# An antibody Fv at the pocket of a fungal peptidylprolyl isomerase

Let us begin with a tryptophan. It was the only one in our target, a peptidylprolyl isomerase from Dikarya, and it sat on a helix among the aromatic residues of a loop-rimmed pocket.

Here is the target: MLVQGVTVDIFEHGDREHYPKKNDIIVIHYDGFLLDPTQPDSKGSKVDSSHDRNEPFRTPICVGKVIKGWDEGIPQLSKGSKARLTITPDYGYGSRGFPPVIPPNASLIFDVELLDIK

And here is the starting Fv: VH: EVQLVQSGAEVKKPGSSVKVSCKASGGTFSDYDFSWVRQAPGQGLEWMGAIDTEDGNPNYAQKFQGRVTITADESTSTAYMELSSLRSEDTAVYYCARESEDSYYIQYWGQGTLVTVSS VL: NFMLTQPHSVSESPGKTVTISCTRSSGEGVRFAVQWYQQRPGSAPTTVIYENNKRPSGVPDRFSGSIDSSSNSASLTISGLKTEDEADYYCQSVDFLTFHHVFGGGTKLTVL

Co-folded model of the target and the binder:
Amino acid sequence: MLVQGVTVDIFEHGDREHYPKKNDIIVIHYDGFLLDPTQPDSKGSKVDSSHDRNEPFRTPICVGKVIKGWDEGIPQLSKGSKARLTITPDYGYGSRGFPPVIPPNASLIFDVELLDIK
Amino acid sequence: EVQLVQSGAEVKKPGSSVKVSCKASGGTFSDYDFSWVRQAPGQGLEWMGAIDTEDGNPNYAQKFQGRVTITADESTSTAYMELSSLRSEDTAVYYCARESEDSYYIQYWGQGTLVTVSS
Amino acid sequence: NFMLTQPHSVSESPGKTVTISCTRSSGEGVRFAVQWYQQRPGSAPTTVIYENNKRPSGVPDRFSGSIDSSSNSASLTISGLKTEDEADYYCQSVDFLTFHHVFGGGTKLTVL
Repeated sequence: MLVQGVTVDIFEHGDREHYPKKNDIIVIHYDGFLLDPTQPDSKGSKVDSSHDRNEPFRTPICVGKVIKGWDEGIPQLSKGSKARLTITPDYGYGSRGFPPVIPPNASLIFDVELLDIK
Repeated sequence: EVQLVQSGAEVKKPGSSVKVSCKASGGTFSDYDFSWVRQAPGQGLEWMGAIDTEDGNPNYAQKFQGRVTITADESTSTAYMELSSLRSEDTAVYYCARESEDSYYIQYWGQGTLVTVSS
Repeated sequence: NFMLTQPHSVSESPGKTVTISCTRSSGEGVRFAVQWYQQRPGSAPTTVIYENNKRPSGVPDRFSGSIDSSSNSASLTISGLKTEDEADYYCQSVDFLTFHHVFGGGTKLTVL
């Protein structure tokens, strides 16, 4: 099978009717982790969370305003979905990383809840 | 040695536009992101936006979305920032800035371009 | 969309130590990379600290940076204070997801 830069595992399907399209504004909660296969759910160190800020994140989608793994993964979710995105480095932060938070060539796990599409 | 040389000072009327240039020398142009940062008299630094010179994709601060256009010309190693619908509060020194290859910090700053907006 | 808050001014005598704070407005426990820039009057800024605690080549080791995760803040510390350190100091960070740069309001350091 071809290896994709993002793998989407849906825990709870949303309405299966409304999916994000290019330039839509998504409203989303997320928890982001470095991928670590030695940990439960492969969740390593926490790198970011909208829950820690008590506010959902809002962004245009499919327009390069977020990492490629989100631009290609989030449109697979219908409104109300809860899912896990597993993202390869080339769909994340690449060989550059995001020092000192994200090391070079890190894979990422995002647990997301797509709350709304505007 | 990497140098960022900006175009000269400008005096503009309200409602007009200004386009500031930033010529990079002494290094590879296309491997770096270029930011534009302004500073009103007696005020702090304010990030306006940046451009990824490899793919030409700009990224704008929300405050300037719709008024700022940032472009780059690889053939002349020059970045540009254009600000439209000028107001007196846009009077500022405008800096171009090159980010580090290895990190997300500004490594080199241009000398600044004073733009004065007056009637 | 976070903000970075700095004291408006700080002062201290030559030879002493000063600390300038930079507090992020939101994001409990969020990690970030903080940069510090020095700007003397009439000049463009220059980098004195990047990635929380690293110094560019040529910056004296009396400049140091730190992060305090419990208070969601960063600090620039200048020891052995010299009159040439009198300048404005700005903290800056980059948003993890959007790559937007955010600057603090700046701190005027006076050396008496």

Every structure and outcome that follows was predicted by computer, and none was tested experimentally. Antibody residues carry HC or LC, for heavy or light chain, and all others belong to the target. Numbering runs sequentially along each chain, not by an antibody scheme.

At the outset, CDR-L3 occupied the pocket, with LC Leu97 against target Tyr30, Phe57 and Trp70. CDR-H3 lay along the target loop bearing Arg96, Phe98 and Pro99.

## CDR-H2 and target Lys65

The first mutant, HC p.Pro58Tyr, left predicted binding about the same. Proline had only grazed target Lys65, whereas tyrosine hydrogen-bonded to it through its own backbone. Meanwhile HC Ser103 lost its backbone bond to Arg96, so gains and losses may have cancelled. The starting sequence remained the working design.

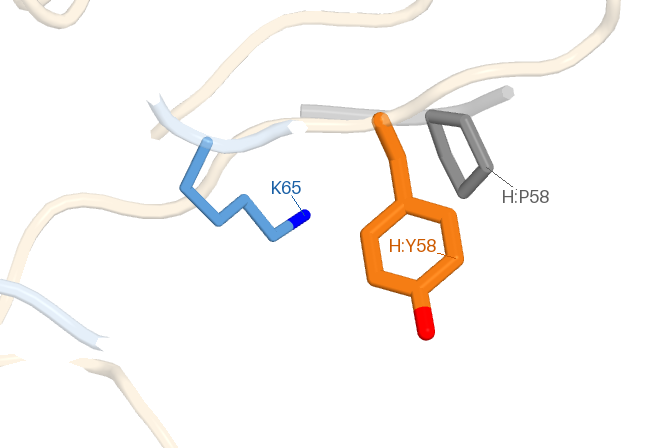
HC p.Pro58Tyr beside target Lys65, with the old side chain gray, the new one orange and the target blue. The close-ups each come from a single predicted structure, whose polar contacts are dashed; a bond that most other predictions lack is treated as absent in the text.

## CDR-L1 and the rim around target Lys46

With LC p.Gly29Ile, the predicted effect was positive, and this became the working design. Neither residue made a lasting target contact. Elsewhere, HC Glu99 gained a salt bridge with Arg96, LC Arg31 bonded to the Lys46 backbone, and LC Arg24 no longer sat near the like-charged Arg53. Replacing a flexible glycine may have acted indirectly, by shaping the loop.

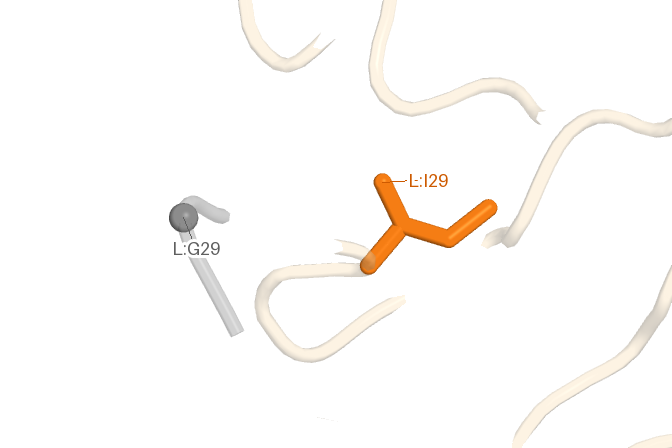
LC p.Gly29Ile, with the old binder laid onto the new pose and no target residue near enough to draw.

Two residues along, the LC p.Arg31Tyr mutant was predicted to bind far more weakly and was dropped. Arginine had rested against Lys46 and bonded to its backbone, despite their shared positive charge. Tyrosine gave up both contacts and leaned on Val101.

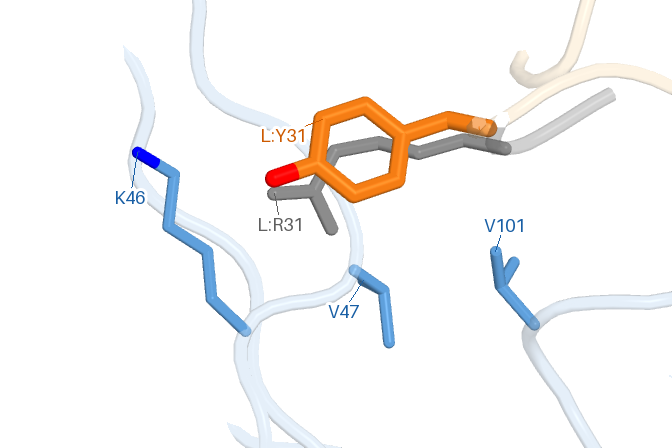
LC p.Arg31Tyr with target Lys46, Val47 and Val101.

At the same position, LC p.Arg31Trp underperformed badly in silico, so arginine stayed. Tryptophan touched both Lys46 and Val101 but lacked the hydrogen bond. Apparently a bulky ring was no substitute for a flexible chain with a polar tip.

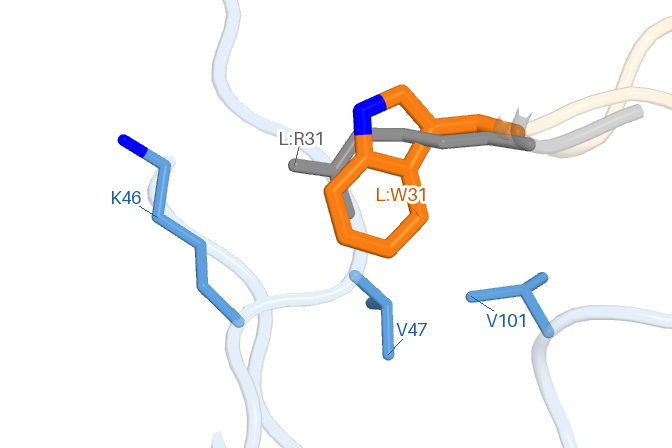
LC p.Arg31Trp with target Lys46, Val47 and Val101.

Pairing HC p.Tyr104Gln with LC p.Arg31Leu made predicted binding weaker, and neither was kept. HC Tyr104 had lain against Arg96 and Phe98 and bonded to the Gly97 backbone, while glutamine merely brushed that loop. Leucine exchanged the Lys46 contacts for Val101. With losses at both sites, we could not assign the cost to either.

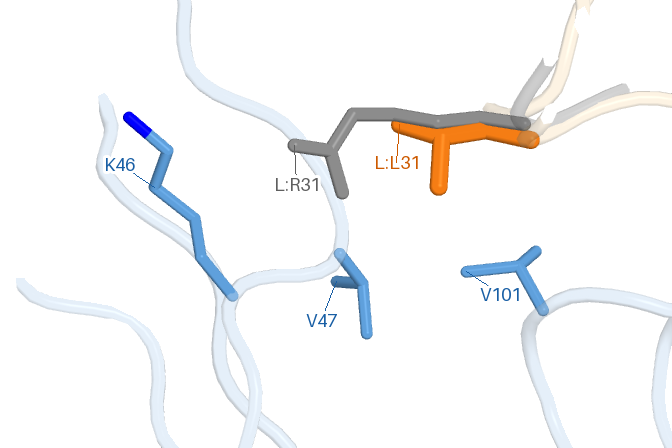
LC p.Arg31Leu with target Lys46, Val47 and Val101.

## The aromatic pocket and its borders

The mutant combining LC p.Phe32Tyr and LC p.Leu97Met outperformed the working design in silico and replaced it. Tyrosine preserved the ring's contact with Asp48 and added a hydrogen bond, as a hydroxyl beside a carboxylate readily can. Methionine, flexible and nonpolar, met the same Tyr30, Phe57 and Trp70 as leucine. HC Tyr104 also regained Pro99. The new bond offered a tempting explanation, but neither change was tried alone.

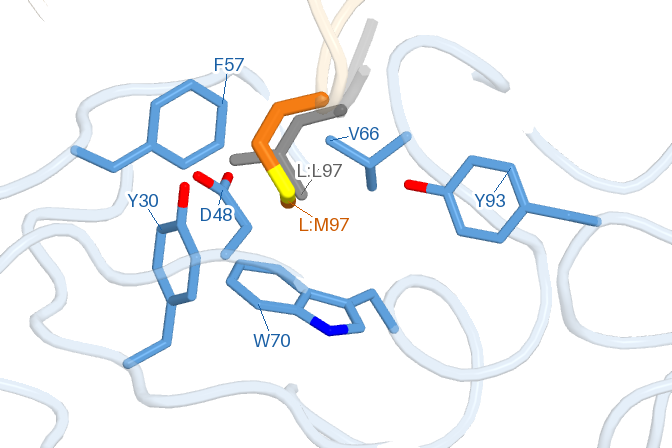
LC p.Leu97Met among target Tyr30, Asp48, Phe57, Val66, Trp70 and Tyr93.

In CDR-L2, LC p.Glu51Tyr was predicted to be damaging and was set aside. Glutamate and tyrosine both rested on Pro99, but in the mutant HC Tyr104 lost its hold on that proline. Perhaps the two rings competed for space.

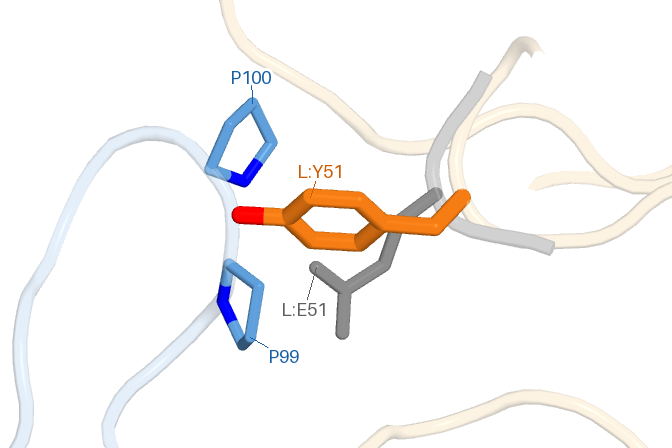
LC p.Glu51Tyr beside target Pro99 and Pro100.

For LC p.Gly27Lys together with LC p.Phe99Arg, the predicted effect was negative, and the working design stood. Glycine had skimmed Arg53, and lysine found no steady partner. Arginine kept phenylalanine's contact with Tyr93 and bonded to the Gly64 backbone, but lost Ile67. A charge may have suited that nonpolar patch poorly, although the pairing, and shifts elsewhere, left the cause open.

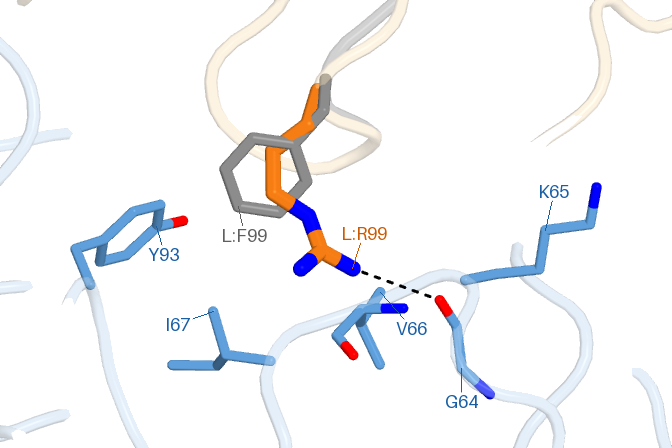
LC p.Phe99Arg with target Gly64, Lys65, Val66, Ile67 and Tyr93.

Next came HC p.Glu101Trp with LC p.Tyr32Asn, a mutant predicted to bind more weakly and not retained. HC position 101 hardly reached Arg96 with either side chain. The short asparagine lost both the packing and the hydrogen bond that tyrosine had made with Asp48. That was a plausible cost, though the tryptophan may have contributed, since HC Tyr104 in its loop let go of Gly97 and Pro99.

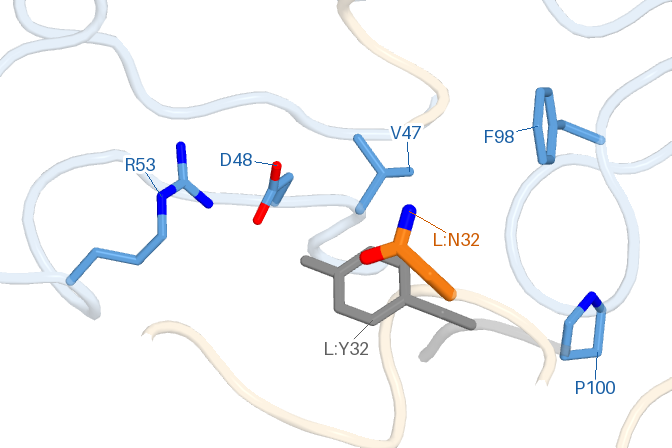
LC p.Tyr32Asn with target Val47, Asp48, Arg53, Phe98 and Pro100.

LC p.Val94Ile underperformed in silico, so valine remained. Both side chains sat against Phe98, while LC Tyr32 lost its packing with Asp48. The extra carbon may have nudged its neighbours, but the contacts explained little here.

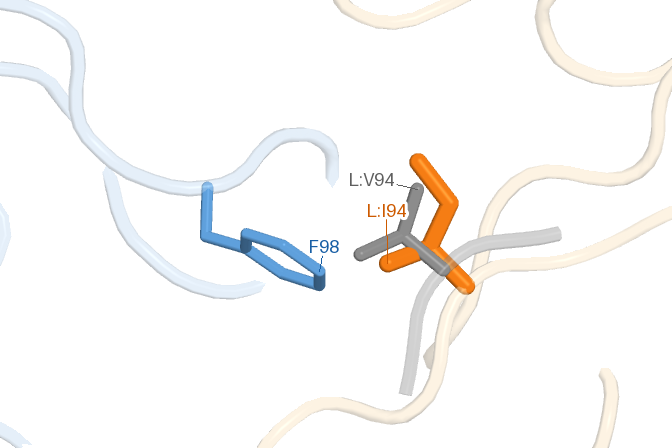
LC p.Val94Ile beside target Phe98.

Nearby, LC p.Phe96Val was predicted to be advantageous and entered the working design. Valine retained Asp48, Tyr93 and Phe98, including the backbone bond to Tyr93, while surrendering Val47, Ile102 and Phe110. How could less contact help? LC Tyr32 now bonded to the Val47 backbone and touched Val101, and the HC Pro58 backbone bonded to Lys65. The smaller side chain possibly let both chains settle differently against the rim.

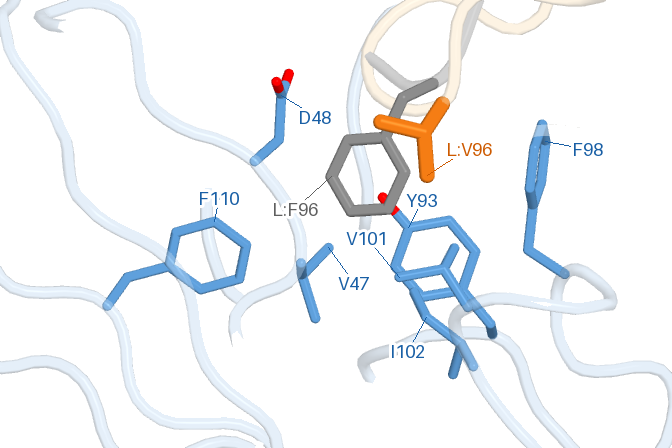
LC p.Phe96Val among target Val47, Asp48, Tyr93, Phe98, Val101, Ile102 and Phe110.

## The charged rim at target Lys46 and Arg96

Back in CDR-L1, LC p.Arg31Lys was predicted to be tolerated, with no clear gain, and arginine stayed. By now arginine touched Lys46 and Val101 without its earlier hydrogen bond. Lysine bonded to the backbones of both and rested on Val101. Taken with the earlier mutants, this suggested a preference for a long, flexible, basic side chain over any one bond.

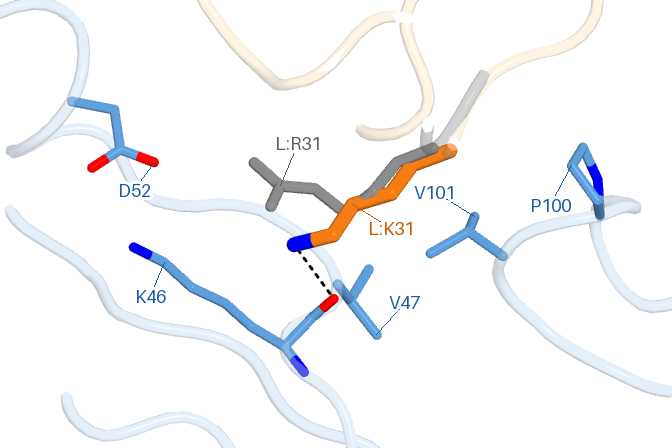
LC p.Arg31Lys with target Lys46, Val47, Asp52, Pro100 and Val101.

When HC p.Glu99Lys accompanied HC p.Tyr104Gln, predicted binding was essentially unchanged, and neither was carried forward. Lysine turned the salt bridge with Arg96 into a meeting of like charges. Glutamine traded packing against Arg96 and Phe98 for a bond to the Gly97 backbone, and HC Ser100 and HC Ser103 released Arg96. New packing and hydrogen bonding between HC Tyr105 and Pro99 may have compensated.

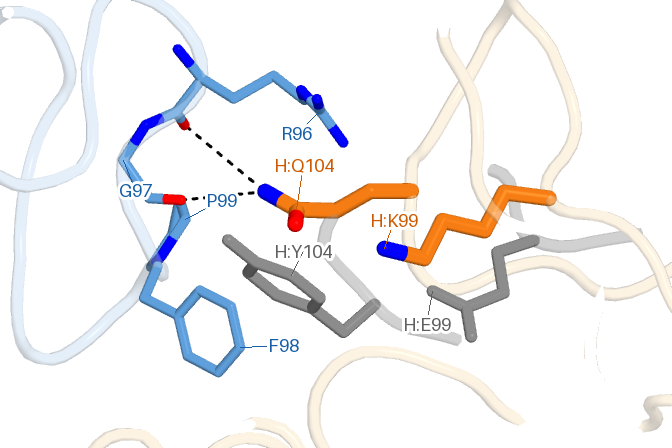
HC p.Tyr104Gln and HC p.Glu99Lys with target Arg96, Gly97, Phe98 and Pro99, the old binder laid onto the new pose.

In CDR-H1, HC p.Asp33Ile had a roughly neutral predicted effect and was not adopted. Aspartate had formed a salt bridge with Arg96, which isoleucine scarcely reached. Surface salt bridges often yield little, because water competes for both charges, and that may have applied here.

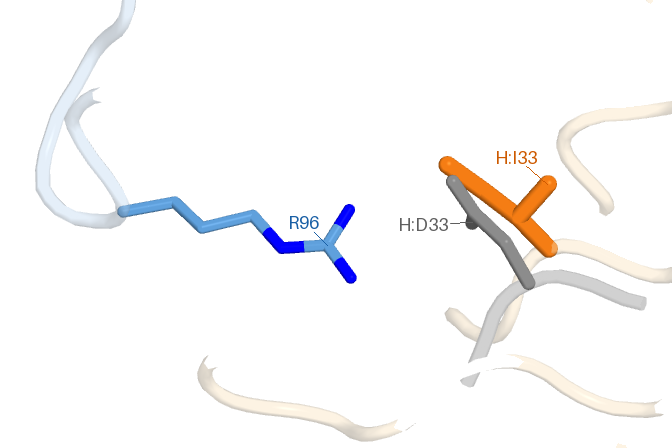
HC p.Asp33Ile beside target Arg96.

## The interface as a whole

The best design carried LC p.Gly29Ile, LC p.Phe32Tyr, LC p.Phe96Val and LC p.Leu97Met, and was predicted to bind far more tightly than the start, with a confidently modelled interface.

Its sequence was: VH: EVQLVQSGAEVKKPGSSVKVSCKASGGTFSDYDFSWVRQAPGQGLEWMGAIDTEDGNPNYAQKFQGRVTITADESTSTAYMELSSLRSEDTAVYYCARESEDSYYIQYWGQGTLVTVSS VL: NFMLTQPHSVSESPGKTVTISCTRSSGEIVRYAVQWYQQRPGSAPTTVIYENNKRPSGVPDRFSGSIDSSSNSASLTISGLKTEDEADYYCQSVDVMTFHHVFGGGTKLTVL

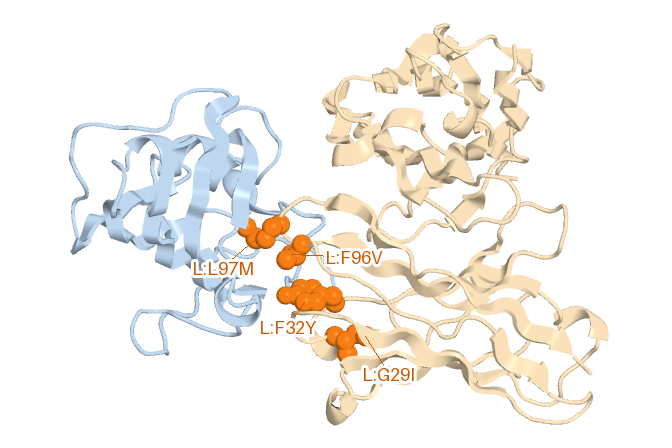
The final complex, with the target pale blue, the binder pale orange and the side chains that differ from the start as orange spheres.

So what did this target want? At the centre, the predictions favored a nonpolar CDR-L3 of the right size: LC Met97 against Tyr30, Phe57, Trp70 and Phe110, LC Phe99 against Tyr93 and Phe98, and compact valines at LC positions 94 and 96. At the rim, they favored a flexible basic residue at LC position 31 and isoleucine over glycine at LC position 29. A tyrosine at LC position 32 that reached Asp48 also appeared useful, although that evidence, like that for LC positions 97 and 99, came from paired changes.

The HC gathered around Arg96, yet either salt bridge could be lost in a mutant with little predicted cost. What the predictions discouraged was aromatic bulk at LC positions 31, 51 and 96, extra size at LC position 94 and, less certainly, a short side chain at LC position 32 or a charge at LC position 99.